The target was a LuxR-family two-component transcriptional regulator from the Bacteroidota/Chlorobiota group.

Target sequence: MKPENALIKVAIIEDNPVLRNSLKDVLNDSGRLKVVSILDSSHLIVPEYRKTLPDVALVDIGLKNNESGIDCVRVIHHYFPEIRIMMYTVFADDQKIFDSICAGASGYLLKHTPPEEITQSLIMLYEGGAPITPSIANRVLEIFREKNQPALSNWGLTAREKEILEWLAMGETYQDIADKLYISISTVRTHIMHIYEKLQVNSKIEAIRKLKP

Starting minibinder sequence: SRELMKRNKRHLLEELQKLAKDDEISEEIKKLLRKAIKKLKEYIKDDDEDVAQKIIKIGVKIWQLIKAKGKPNSKDVAVIAVLMRIYHLQNQ

Predicted starting complex, target first:
Amino acid sequence: MKPENALIKVAIIEDNPVLRNSLKDVLNDSGRLKVVSILDSSHLIVPEYRKTLPDVALVDIGLKNNESGIDCVRVIHHYFPEIRIMMYTVFADDQKIFDSICAGASGYLLKHTPPEEITQSLIMLYEGGAPITPSIANRVLEIFREKNQPALSNWGLTAREKEILEWLAMGETYQDIADKLYISISTVRTHIMHIYEKLQVNSKIEAIRKLKP
Amino acid sequence: SRELMKRNKRHLLEELQKLAKDDEISEEIKKLLRKAIKKLKEYIKDDDEDVAQKIIKIGVKIWQLIKAKGKPNSKDVAVIAVLMRIYHLQNQ
């Protein structure tokens, strides 16, 4: 528990210099927040955050040099799971939302959010809430339904079997799957036979349809 | 990496525990959260795939209750986000 008069330490990951400076000014002027780190990529996160000890991170998905802020979220969450992470981005598509949450994000705001709301959202994030734009909240529920339709869990697939089925759905060959999982191709075939048996299907196409309603 | 994985699971447990005490979450959902918390504690200890599947089944029931409300609040969404991360972790 942090003392009431201590400022909440904020890290920003954003490559737009005008936006990062504006965010720094707005957040520092809040009386509750202090920006302690500004980065534009993932490779300096670990050494930087060990020194600056941020409480929360504000992360944009679109970074320069084909780098995704979701990778930054993965690094933060892996090495500093106590840091609460909010996405602040123009992206609102289901795949970006899903990937962000699974990487470790706890909040998701669209970039047209007013500066006063960003401040309050970071305070809410620090205090254990999930500040999420309302349209994104409804999308999160639908994504959860799609990923957790009872078919796979209720059919008795193991975690390995679900993984194999997902690779099949992405178009990977049996050999590719064997290589990725460090098992023999004959073992992959055995897993696939058990998957088909459990799903009560006779083909790859039928099996893949069980992943999606 | 095994110790870091357990640490990540413990942080997810702490998030669920806070949500199970939150006034903005219905008692019906809190009851299911308490069951999920008990199973997650077992999962952290033993890394048992069968226990992991029970957590997923509880999560689907929580999702159904949240959808039945029609208008989820930010804490309802936080519950789903934590459950999605538990699901994702189980598939690694």

All structures and binding effects here were predicted rather than measured, and experiments might show otherwise.

The first mutant carried I80Q, in helix 4 of the binder, where the isoleucine had rested against target residues V140, L141 and F144. Predicted affinity decreased sharply, and the starting design remained the current lead. No reliable binding mode emerged for the mutant. A polar amide was probably a poor match for this hydrophobic patch, where it would shed water without gaining hydrogen bonds in return.

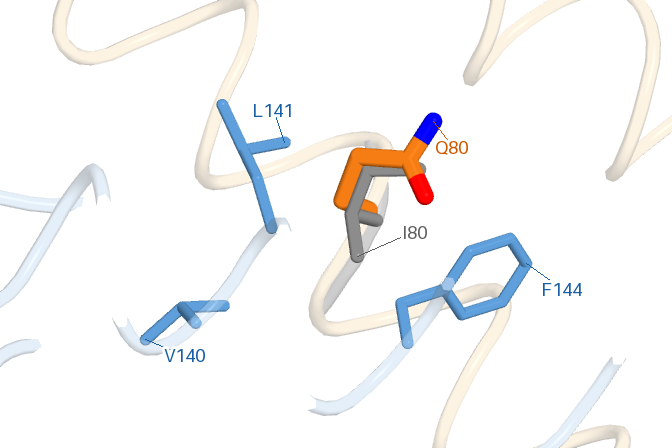
Binder mutation I80Q, with the old side chain in gray, the new one in orange and target residues V140, L141 and F144 in blue. Here and below, any dashes link polar atoms that lie close in one sampled model; a bond that most other predictions lack is treated as absent in the text.

Further along helix 4, R85I replaced an arginine that lay against target I101. The result was a large decrease in predicted affinity, and the mutant could not be placed on the target with confidence. Although the arginine's partner was nonpolar, the site may have needed its reach or its polar tip, neither of which isoleucine could supply.

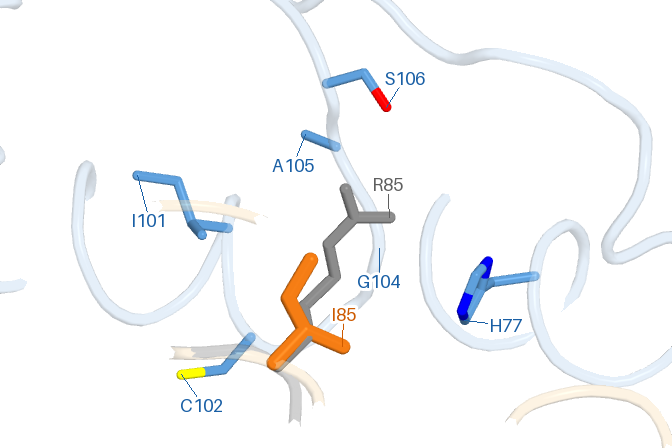
R85I superimposed on the lead's pose, with target residues including I101, G104 and A105.

Q53M altered a helix 3 glutamine that had no persistent contact with the target. Predicted affinity was essentially unchanged, and the mutation was not kept. The methionine found no partner either. Elsewhere, binder A78 met target G129 and A130, while binder E14 came near the similarly charged target E82, with no evident net effect.

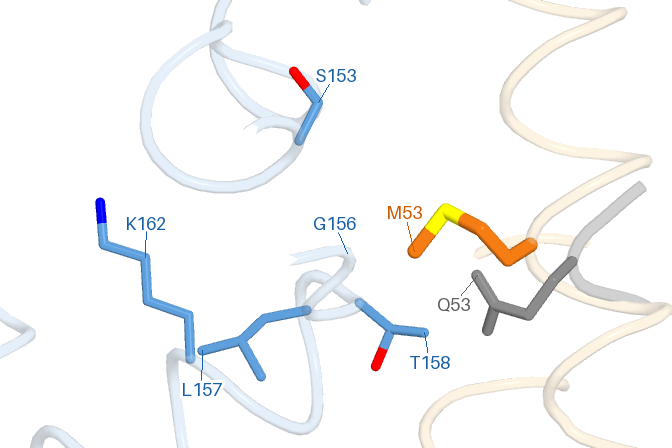
Q53M, shown with target residues S153, G156, L157, T158 and K162.

In helix 1, R7K exchanged one basic residue for another at a position touching target P81. Predicted affinity held steady, so the lead kept its arginine. The lysine formed a hydrogen bond to the backbone of target H78 instead, apparently trading one modest interaction for another.

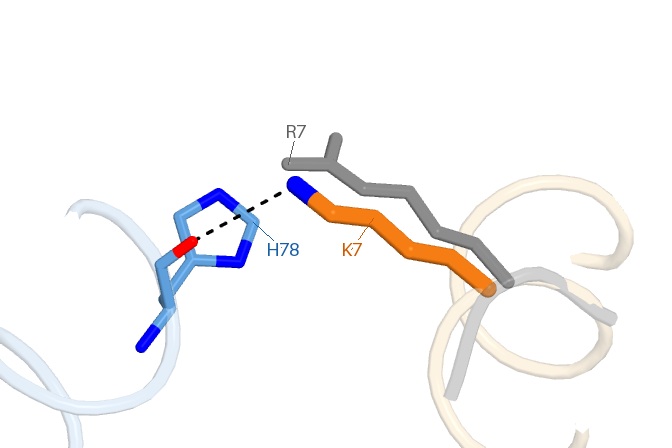
R7K beside target H78, with the earlier binder superimposed on the new pose.

E15Q, also in helix 1, neutralized a glutamate that formed a salt bridge with target R84. There was no appreciable change in predicted affinity, and the lead stood. The glutamine only grazed R84, while binder Y87 picked up a contact with target N148. The salt bridge may have been worth little, as is common for ion pairs that compete with water.

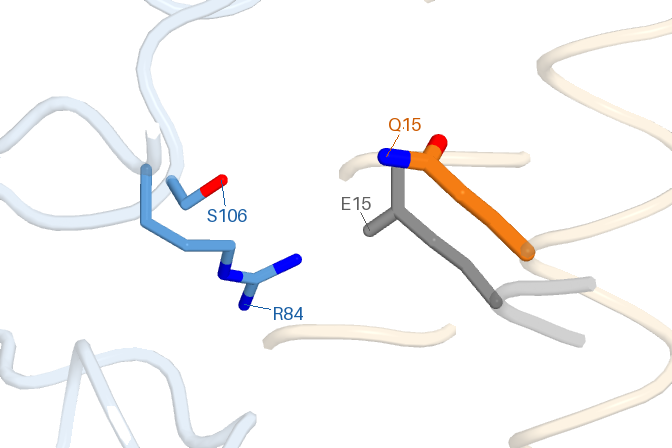
E15Q, shown with target residues R84 and S106.

The mutation K57Q removed a positive charge from helix 3, at a lysine with no lasting target partner. It left predicted affinity about where it had been and was set aside. The glutamine likewise stayed out of the interface, which probably explained the tolerance, and a new contact between binder V60 and target N148 brought no clear benefit.

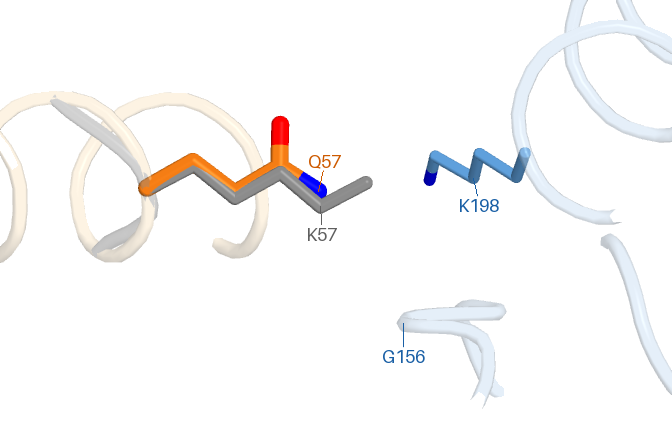
K57Q with target G156 and K198, the earlier binder overlaid on the new pose.

R85L put leucine in place of the helix 4 arginine that contacted target I101. Predicted affinity decreased steeply, and the arginine stayed. As with isoleucine, the bound arrangement was uncertain. Because leucine lacks isoleucine's branch next to the backbone and suits helices well, the shared loss pointed to something arginine provided, perhaps length, charge or hydrogen bonding. The I101 contact alone did not explain it.

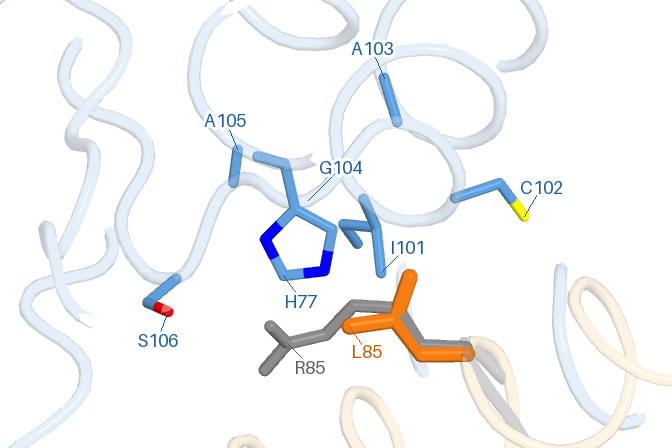
R85L overlaid on the lead's pose, with target H77 and the stretch from I101 to S106.

With E15G, the helix 1 side chain that paired with target R84 was removed altogether. The mutant roughly matched the current lead in predicted affinity and did not replace it. Glycine made no stable contact with the target. Together with E15Q, this suggested that the salt bridge was dispensable.

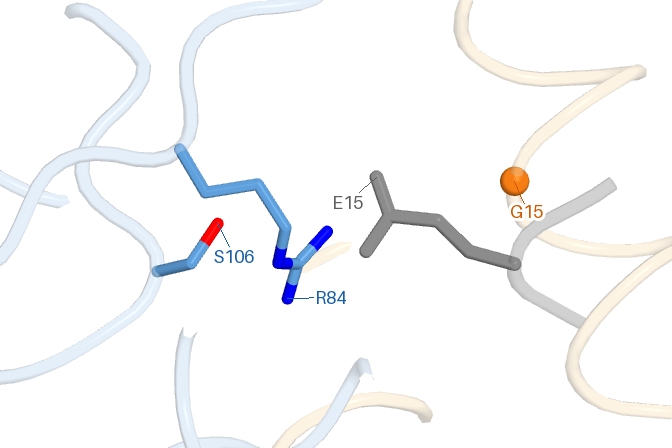
E15G, shown with target residues R84 and S106.

I80M introduced a flexible, unbranched side chain where the helix 4 isoleucine met target V140, L141 and F144. Predicted affinity hardly moved, and isoleucine was retained. Of those partners the methionine kept only F144, while binder I56 gained a contact with target N148. Set beside I80Q, the result implied that nonpolar character mattered more here than exact shape.

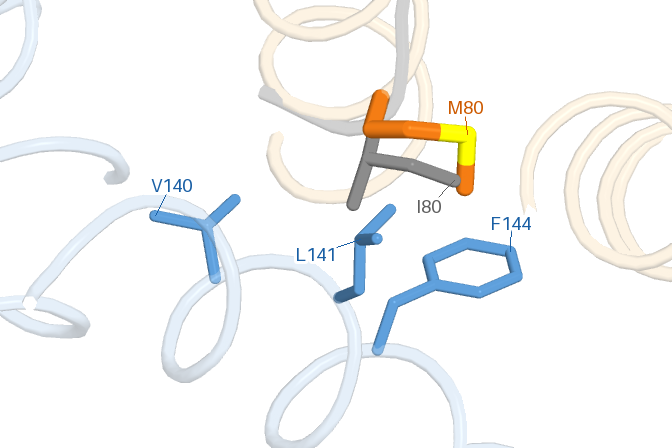
I80M, shown with target residues V140, L141 and F144.

In the R7V mutant, a short nonpolar residue replaced the helix 1 arginine that leaned on target P81. This made no real difference to predicted affinity, and the lead was unchanged. The valine had no regular target contact, though binder Y87 reached target N148. Since arginine, lysine and valine served about equally, position 7 probably contributed little.

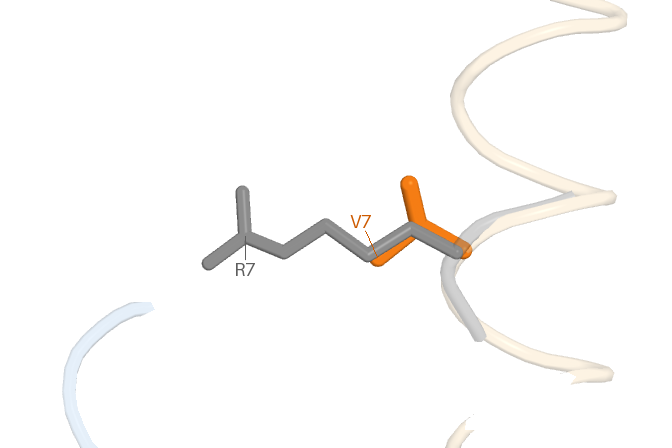
R7V, with the earlier binder superimposed on the new pose and no target residue near enough to be drawn.

A81F placed an aromatic ring on helix 4, where alanine had only brushed target I101. Predicted affinity increased greatly, and this mutant became the current lead. The phenylalanine nestled among target I101, A105, S106, G107, A130, I132 and V140, apparently filling a largely nonpolar pocket that a methyl group had left vacant. Other contacts shifted too: binder V60 met target N148, and binder S74 met target G129. Binder I66 and P72 parted from target L141, and binder K67 lost its salt bridge to target E142. Burial of the ring seemed to outweigh those losses.

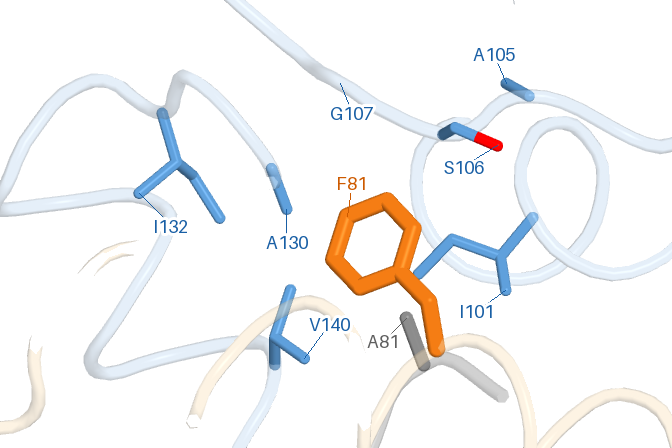
A81F, shown with target residues I101, A105, S106, G107, A130, I132 and V140.

On the lead now carrying F81, H88T shortened a helix 4 residue that sat against target C102. A decrease in predicted affinity followed, so the histidine was kept. Threonine still touched C102, and the contacts therefore gave no clear explanation. The smaller side chain may have covered the surface less well, or its branching may have suited the helix poorly.

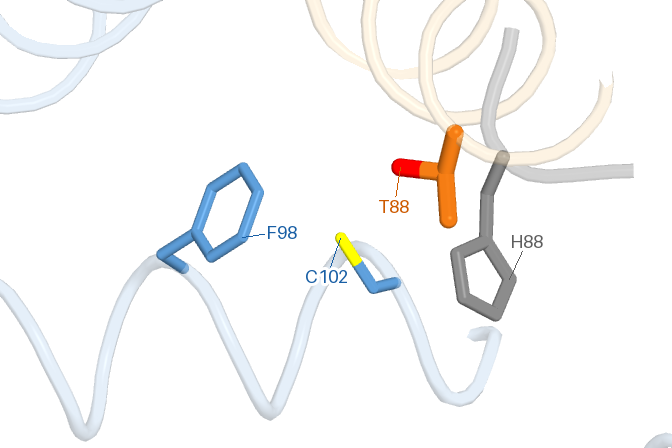
H88T, shown with target residues F98 and C102.

V77M lengthened a side chain one helical turn from binder F81, where the valine of the current lead contacted target A130 and I132. Predicted affinity increased, and the mutation was carried forward with A81F. The methionine gave up A130, kept I132 and extended to target A137, V140 and L141. Its longer, pliable chain probably let it follow the hydrophobic surface from the target's loop onto the adjoining helix.

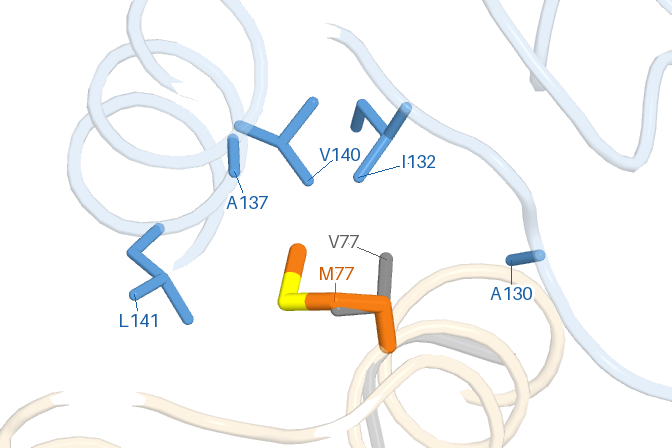
V77M, shown with target residues A130, I132, A137, V140 and L141.

In helix 3, W63Y replaced a tryptophan that hydrogen-bonded to the backbone of target L141 and lay against target F144 and R145. Predicted affinity stayed level, and the lead retained tryptophan. The tyrosine lost the hydrogen bond but made contact with L141, F144 and R145, suggesting that aromatic coverage of this patch was sufficient.

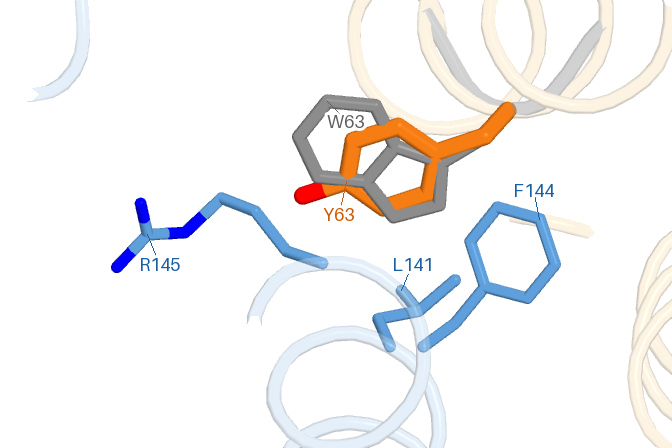
W63Y with target L141, F144 and R145, the earlier binder overlaid on the new pose.

L4I swapped leucine for its isomer at a helix 1 position adjoining target H78. Predicted affinity showed little change, and the mutation was not adopted. Isoleucine preserved the H78 contact, so either shape appeared to fit. Binder E14 also drew near the like charge of target E82, and binder R85 lost a contact with target G104, at no apparent overall cost.

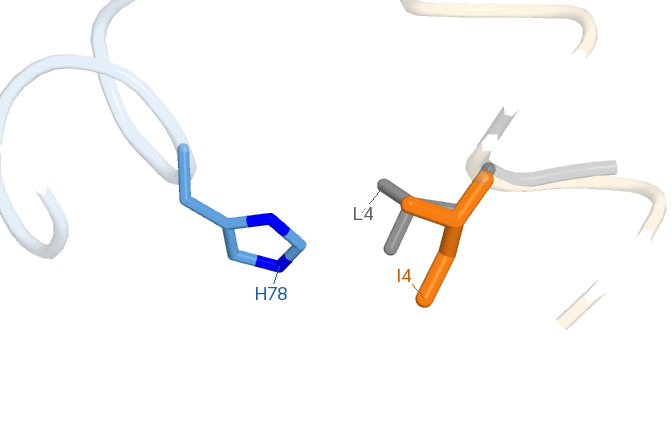
L4I, shown with target residue H78.

The best design of the series combined A81F and V77M. Its interface was modelled with confidence, and its predicted affinity showed a large increase over the starting design.

Final minibinder sequence: SRELMKRNKRHLLEELQKLAKDDEISEEIKKLLRKAIKKLKEYIKDDDEDVAQKIIKIGVKIWQLIKAKGKPNSKDMAVIFVLMRIYHLQNQ

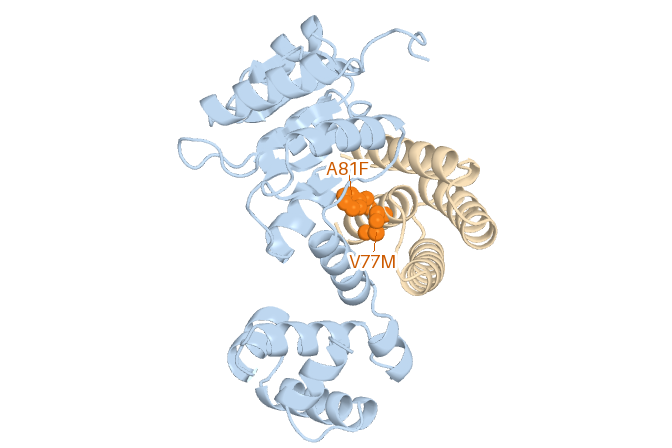
The final complex, with the target in pale blue, the binder in pale orange and the mutated side chains M77 and F81 as orange spheres.

Overall, the predictions favored a binder whose helix 4 presented a well-filled hydrophobic face to the target. Binder position 81 did much better with a large aromatic ring than with alanine, in the pocket lined by target I101, A130, I132 and V140. With that ring present, position 77 preferred the longer methionine to valine. Position 80 accepted either isoleucine or methionine against target F144. Binder L83 and M84 also contacted F144, and M84 reached target F98, I101 and I143, although neither position was varied.

Around this core, the predictions favored histidine over threonine at binder position 88, and arginine at position 85, which in the final design touched target I101 and G104 and hydrogen-bonded to the backbone of target A105. Either tryptophan or tyrosine suited binder position 63, while positions 4, 7, 15, 53 and 57 were indifferent to the replacements tried. The changes to avoid, on the modelled evidence, were a polar amide at position 80, a branched aliphatic residue at 85, threonine at 88, and a return to small side chains at 77 and 81.